The target is a DUF3781 domain-containing protein from Chryseobacterium.

Target sequence: MKKNSNTSPELIALTGKTKKEIISILGNKYSENPEGSMIYATRIFFTTKKMFIIFNDHDIVEIVYTE

Starting nanobody, numbered sequentially along the chain: QVQLVESGGGMVQPGGSLRLSCAASGFTGKNNLESWVRRAPGKGPEWVSTIIIVNGSTYYADSVKGRFTISRDNAKNTLYLQMNSLKPEDTALYYCARLDSDEERPELVYYWGQGTQVTVSS

Computed backbone of the complex, before any changes:
């Protein structure tokens, strides 16, 4: 089953959360893009990918995707 | 060796109930969240429900709210989906998914089961 589409359905519950809440759920081992997005390194089987957490102008998670 | 094994699927009539289980074994990382995702024939994956492990919060797709309940038995390391008032549109292959973190490494790790089939037909 392919899970690297534009939306990561298993992660949709992370939308609507603050950065502080994301850190409480996923931990603090992330990096940041200059625009403020959070990036977690992820692994599924033998493939490494990145989880991107994109915030809106109110610092609320708007989109979560993996690529 | 880690495994997620779904079970509890089957054929039921509309209005019936089923309880899906997702038994986890062999995991050593910290469980962050678990989700149910379903795939109907010819369609892409559809999110069903998520439980956030740190605080126990639960979330549901609008299409299943009031009918499905996600829960977890921590002692058995098993995730459940109680499905009531089933409809033909709930027919799908149901997968559990789990996202873990490792204190020793930076990566979050995705795990998926192989799925259990739910068929709702008259």
């Amino acid at each position: 089953m392919k899970k690297n589409s534009n939306t990561s359905p298993e992660l949709i519950a992370l939308t609507g959360k603050t950065k502080k809440e994301i850190i409480s759920i996923l931990g603090n081992k992330y990096s940041e893009n200059p625009e403020g997005s959070m990036i977690y390194a992820t692994r599924i089987f033998f493939t490494t990918k990145k989880m991107f957490i994109i915030f809106n102008d109110h610092d609320i998670v708007e989109i979560v995707y993996t690529e | 060796q880690v495994q997620l094994v779904e079970s509890g699927g089957g054929m039921v009539q509309p209005g019936g109930s089923l309880r899906l289980s997702c038994a986890a074994s062999g995991f050593t990382g910290k469980n962050n969240l678990e989700s149910w995702v379903r795939r109907a024939p010819g369609k892409g994956p559809e999110w069903v429900s998520t439980i956030i492990i740190v605080n126990g919060s639960t979330y549901y797709a609008d299409s299943v709210k009031g009918r499905f309940t996600i829960s977890r038995d921590n002692a058995k390391n098993t995730l459940y989906l109680q499905m009531n008032s089933l409809k033909p549109e709930d027919t799908a292959l149901y997968y559990c998914a789990r996202l873990d973190s490792d204190e020793e490494r930076p990566e979050l790790v995705y795990y998926w089961g192989q799925g259990t089939q739910v068929t709702v037909s008259s």

Nothing here comes from the bench: the structures and the effects on binding are all a model's predictions.

The first variant is N55D+E104D+P106A. Nanobody residues N55 and E104 have no lasting contact with the target, and P106 in CDR3 only grazes target K29 and A41. The combination is predicted to stabilize the complex and becomes the best design so far. A106 now rests against K29, binder E107 forms a salt bridge with target R43, and binder S101 hydrogen-bonds to the backbone of target L26. Removing the rigid proline may let the loop settle, though no mutation is tested alone.

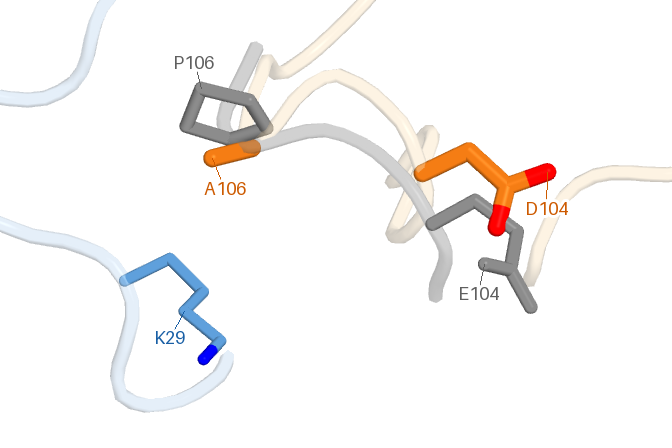
P106A and E104D with target K29, showing old side chains in gray, new ones in orange and target residues in blue. Only one of the repeated predictions is pictured each time, with dashes for its possible hydrogen bonds; the text counts only contacts that most of the models share.

Built on that design, T50V+E107T+L108W+Y110V changes T50, which touches target A13, and the salt-bridging E107. It also replaces L108, nestled among target L26, Y40, T42 and M51, and Y110, whose target neighbors include E10 and I44. By the model, this variant is far less likely to bind. It yields no reliable pose, so there are no new contacts to explain the loss.

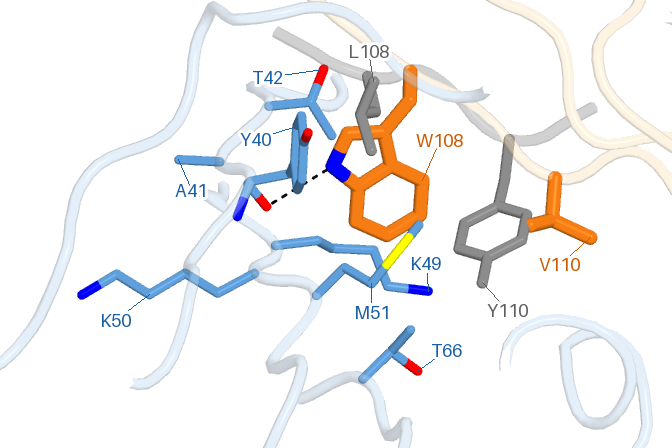
L108W and Y110V with target Y40, A41, T42, M51 and T66.

In N32D+I52R+S101T+D102R, the outgoing N32 and I52 both touch target I25, S101 bonds to the backbone of target L26, and D102 pairs with target R43. The set is expected to hurt badly, and the model cannot place the nanobody with confidence. Reversing a charge beside R43 is one plausible cause.

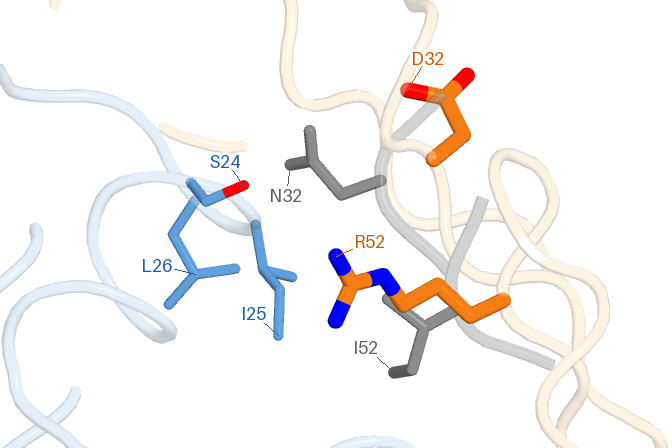
I52R and N32D with target S24, I25 and L26.

N32L alone replaces a CDR1 asparagine lying against target I25 and L26. Predicted binding is essentially unchanged, so it is not kept. The leucine touches only L26, while binder S101 and A106 lose their contacts. Extra hydrophobicity here seems to buy nothing overall.

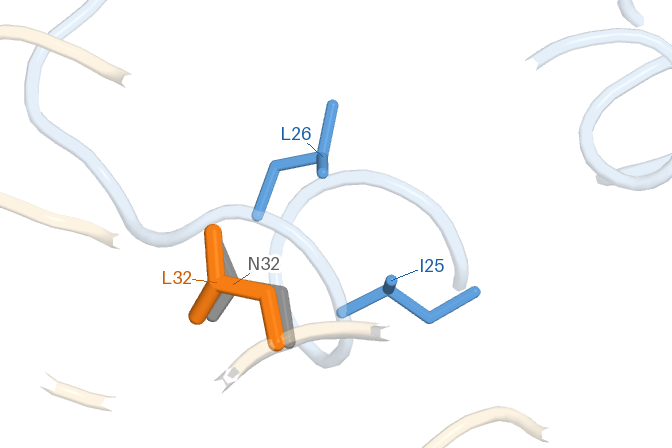
N32L beside target I25 and L26.

Next is N31P+N32T+Y59H+Y110K. N31 has no steady partner, N32 touches target I25 and L26, and Y59 meets target A13 and K17. Y110 spreads over target S8, E10, L11, T42, I44 and M51. This variant is expected to help, and all four mutations carry forward. K110 forms a salt bridge with E10 and a hydrogen bond to target T66, T32 keeps both neighbors, and H59 loses the bond to K17. Pairing with the acidic E10 is a plausible source of the gain.

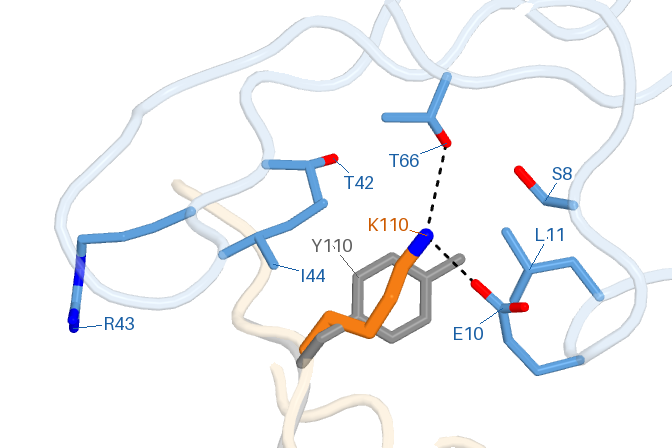
Y110K among target E10, T42, R43, I44 and T66.

K110Y puts the tyrosine back, removing the lysine that reaches target E10 and T66. The reversion is predicted to destabilize the complex severely. Tyrosine hydrogen-bonds to E10 but offers no charge, and binder S35 and V37 each lose an interaction with that glutamate. In this background lysine is clearly preferred, perhaps because the bulky ring disturbs the fit around E10.

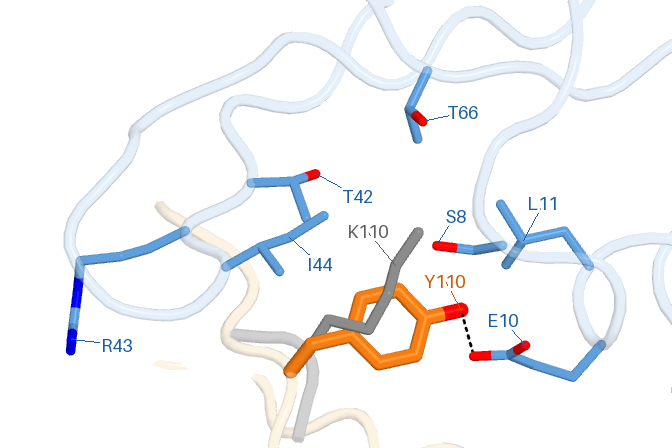
K110Y with target S8, E10, R43, I44 and T66.

L108D puts an aspartate where leucine sits among target L26, Y40, T42 and M51. The model makes binding much less likely. The backbone hydrogen bonds to target A41 and R43 survive, but all of the leucine's packing disappears. A short, charged side chain probably pays to shed its water without filling this largely hydrophobic pocket.

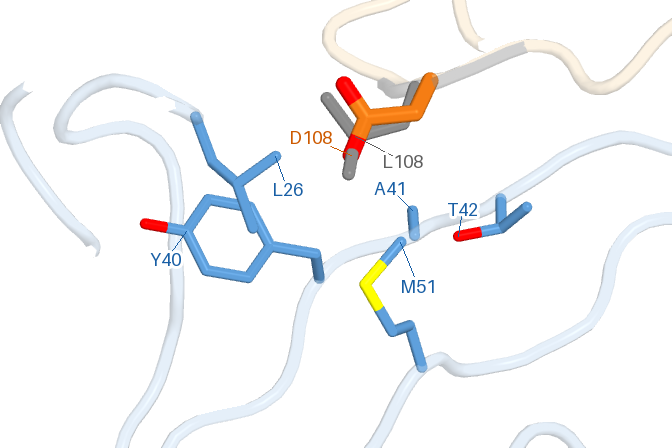
L108D amid target L26, Y40, A41, T42 and M51.

K110L replaces the lysine that bonds to target E10 and T66 and lies along target T42 and I44. It is predicted to stabilize the complex and joins the best design so far. Leucine gives up both polar side-chain interactions, yet keeps contact with E10 and I44 and the backbone bond to target R43. The salt bridge is therefore dispensable. A likely reading is that a medium-sized nonpolar side chain covers this patch without the cost of partly burying a charge.

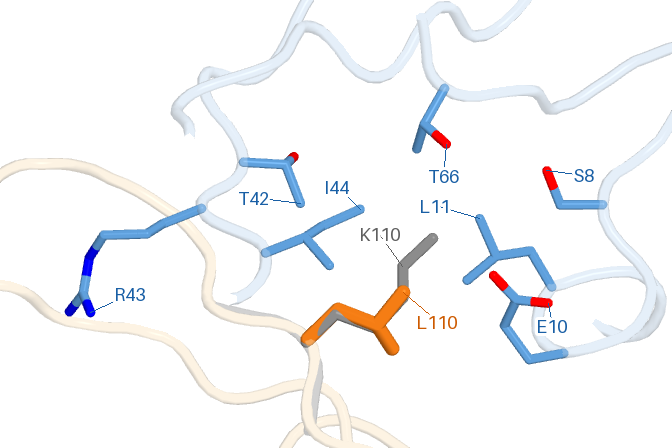
K110L with target E10, T42, R43, I44 and T66.

P31V+T32L+I53W+A106G alters two residues without steady contacts, P31 and I53, along with T32 on target I25 and L26 and A106 on target K29. The predicted effect is neutral, and the set is left behind. V31 and W53 still find no partner, L32 touches only L26, and G106 hardly reaches K29. Even a tryptophan apparently adds little where it does not meet the target.

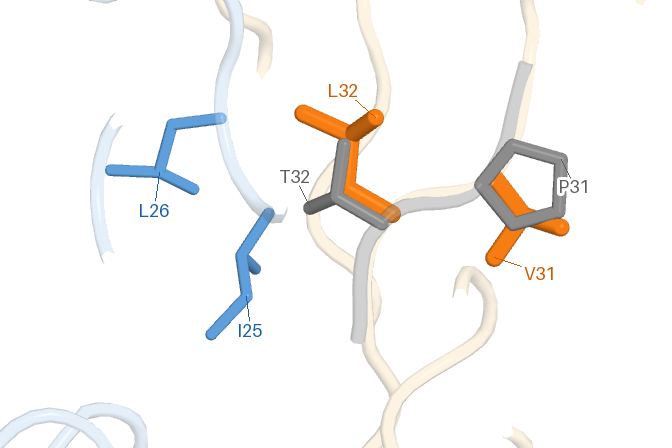
T32L and P31V with target I25 and L26.

T50H+I52Y+E107Y places rings where T50 touches target A13, I52 touches target I25, and E107 pairs with target R43. Together they are expected to hurt a great deal. Y52 gains hydrogen bonds to target A13 and K17, but Y107 cannot keep the salt bridge, binder S35 lets go of target E10, and binder V54 leaves I25. The new contacts seem a poor trade for the established ones.

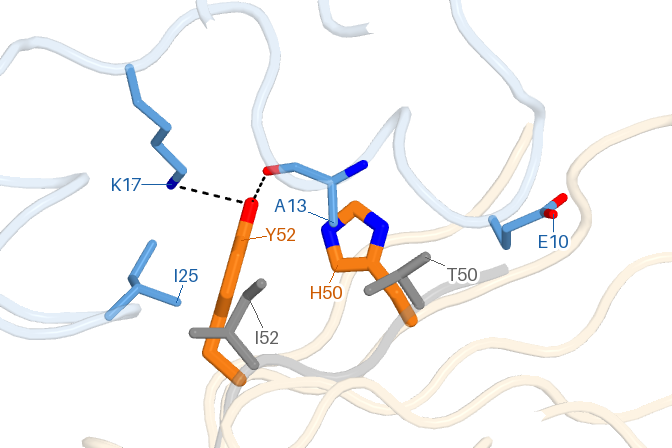
I52Y and T50H with target E10, A13, K17 and I25.

T32I+L108K+V109W changes the threonine on target I25 and L26, the pocket leucine, and the valine against target R43. By the model, the result is less likely to bind. I32 and W109 keep their predecessors' partners. K108 retains much of the pocket contact and bonds to the backbone of L26, but loses target M51. Lysine's long carbon chain may mimic leucine better than aspartate does, while still bringing a charge into a greasy site.

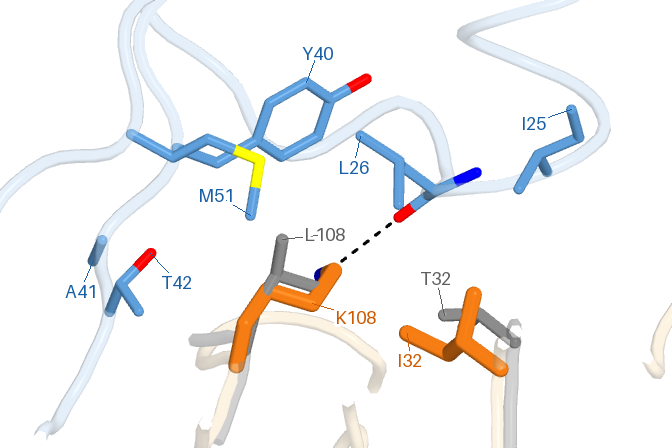
L108K and T32I with target I25, L26, Y40, T42 and M51.

L33F+S35I+A97Y+L110I centers on target E10: S35 bonds to its backbone, A97 skims it and L110 leans on it, while L33 touches target L11 and L14. The variant is predicted to destabilize the complex. Y97 makes a new hydrogen bond to E10, but I35 and I110 lose that residue, and binder framework residues V37 and P45 come away from target P9. The added bulk may prop this part of the interface open.

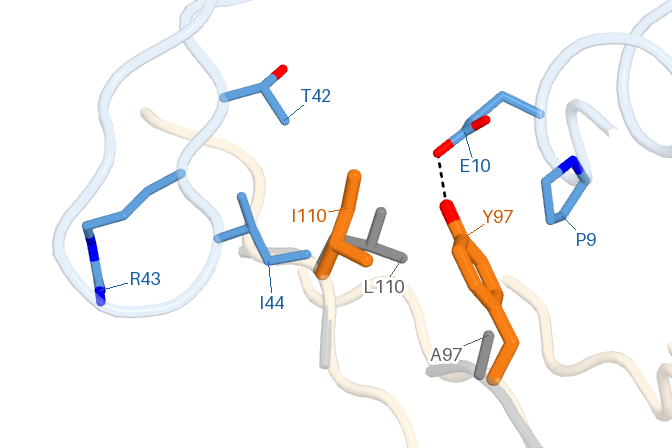
L110I and A97Y with target P9, E10, T42, R43 and I44.

T32N+L99Q+E107Y restores asparagine beside target I25 and L26, replaces the leucine touching target M51, and swaps the glutamate paired with target R43. Modelled binding becomes far less likely. Q99 loses M51, and neither Y107 nor binder V109 lies against R43. Both variants containing E107Y fall sharply, which suggests the salt bridge matters, although each carries other mutations.

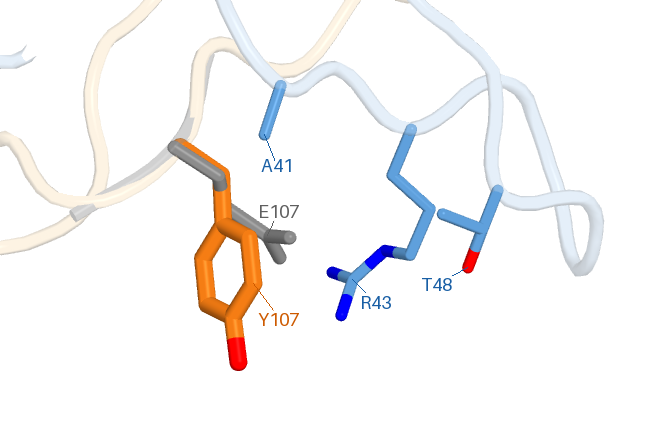
E107Y with target A41, R43 and T48.

In G29F+H59Y+E103D+L110K, G29 and E103 start without steady contacts, H59 touches target A13, and L110 covers target E10 and I44. This combination is expected to hurt. K110 recovers its salt bridge and Y59 its bond to target K17, while F29 only brushes target R43, against which binder E107 and V109 no longer pack. The result agrees with the earlier preference for leucine at 110, without isolating it.

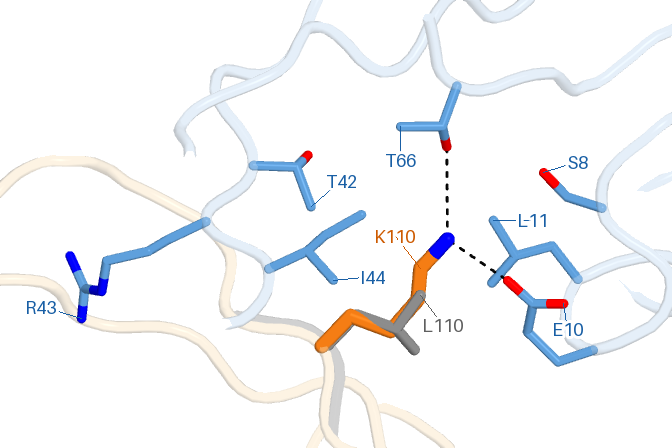
L110K with target E10, T42, R43, I44 and T66.

V54Y enlarges a CDR2 valine that touches target I25. The model finds it about as likely to bind, so valine stays. Tyrosine keeps I25 and also reaches target S24, suggesting room for a ring but little reward for one.

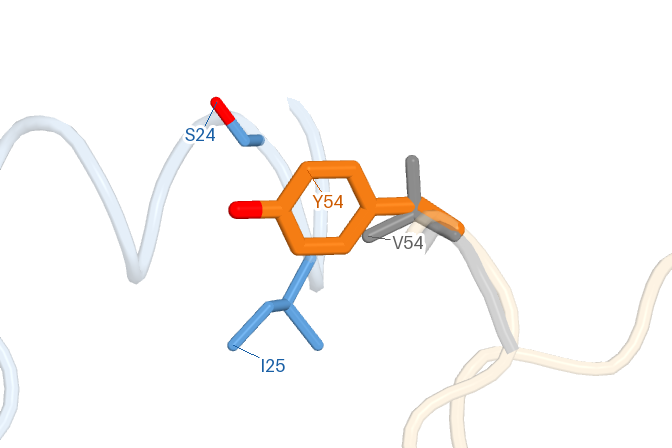
V54Y beside target S24 and I25.

I52Y+H59M+L99W+V109Q changes residues that touch target I25, A13, M51 and R43, respectively. The predicted complex is less stable. W99 spreads across target E10, L11, T42, I44 and M51, and Y52 adds target A13 and K17, yet binder S35 and V37 lose E10. As in the other variant with I52Y, larger side chains may be winning contacts at their neighbors' expense.

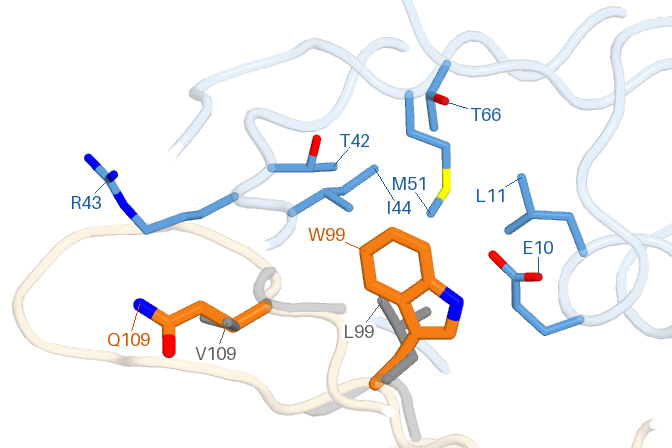
L99W and V109Q with target E10, L11, R43, I44 and M51.

H59Q replaces the histidine resting on target A13. It is expected neither to help nor to hurt, and is not adopted. Glutamine keeps the contact and adds a hydrogen bond to the A13 backbone, which may merely replace a bond to water.

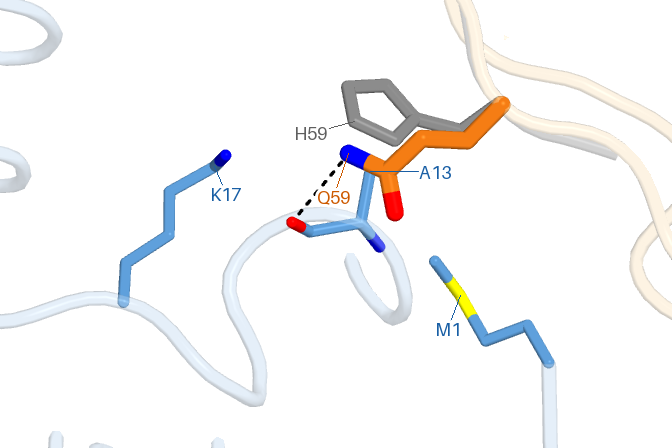
H59Q with target M1, A13 and K17.

A106D introduces an acid where alanine touches target K29. Predicted stability stays about level, and alanine is retained. Aspartate still lies against K29 but forms no salt bridge, a reminder that neighboring opposite charges do not always pair.

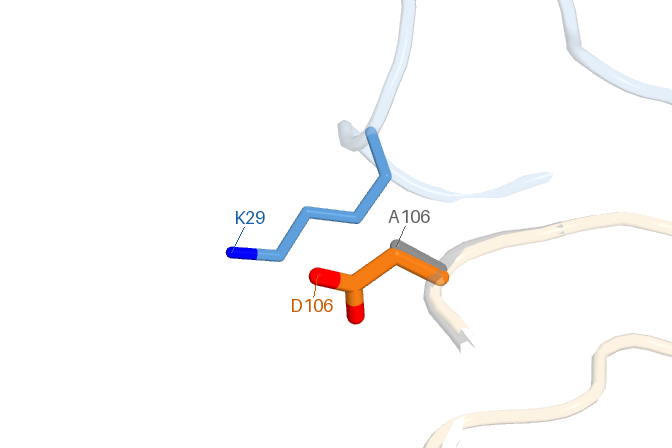
A106D beside target K29.

T32L+H59Y+D104E revisits T32 on target I25 and L26, H59 on target A13, and D104, which has no steady partner. The model sees no real difference, so the best design so far stands. L32 gives up I25, Y59 regains the bond to target K17, and E104 stays unengaged. These positions seem tolerant of such swaps, though small effects could be cancelling.

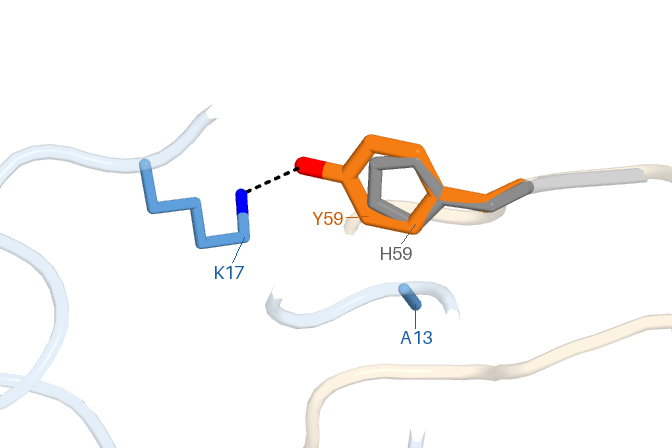
H59Y with target A13 and K17.

The best design overall carries N31P+N32T+N55D+Y59H+E104D+P106A+Y110L. By the model, it is far more likely to bind than the starting nanobody, and its interface is predicted with confidence.

Final sequence: QVQLVESGGGMVQPGGSLRLSCAASGFTGKPTLESWVRRAPGKGPEWVSTIIIVDGSTHYADSVKGRFTISRDNAKNTLYLQMNSLKPEDTALYYCARLDSDEDRAELVLYWGQGTQVTVSS

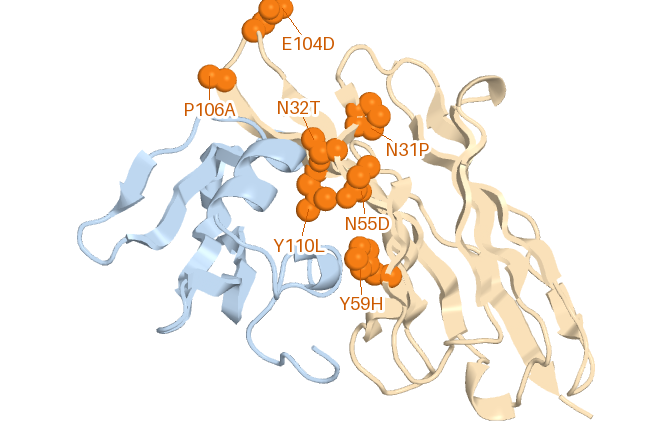
The whole final complex, with the target in pale blue, the binder in pale orange and side chains that differ from the start as orange spheres.

The predictions favor a binder whose CDR3 pairs backbone to backbone with the target strand at A41 and R43, through binder positions 108 and 110. Leucine suits 108, where it fills the pocket of target L26, Y40, T42 and M51. At 110, over target E10 and I44, single mutations put leucine ahead of lysine and lysine well ahead of tyrosine.

With less certainty, since the evidence comes from combined mutations, they favor glutamate at binder 107 to pair with target R43, leucine at 99 against target M51, and modest side chains at 50 and 52. They also favor keeping the small, polar binder S35 and the framework's V37 and P45 close to the target's P9 and E10 loop. Binder positions 32, 54, 59 and 106 each accept alternatives with little predicted change.

The things to avoid, by these predictions, are a charge in the pocket at 108, tyrosine at 110 and probably at 107, and bulky additions that gain contacts of their own while loosening the fit around target E10.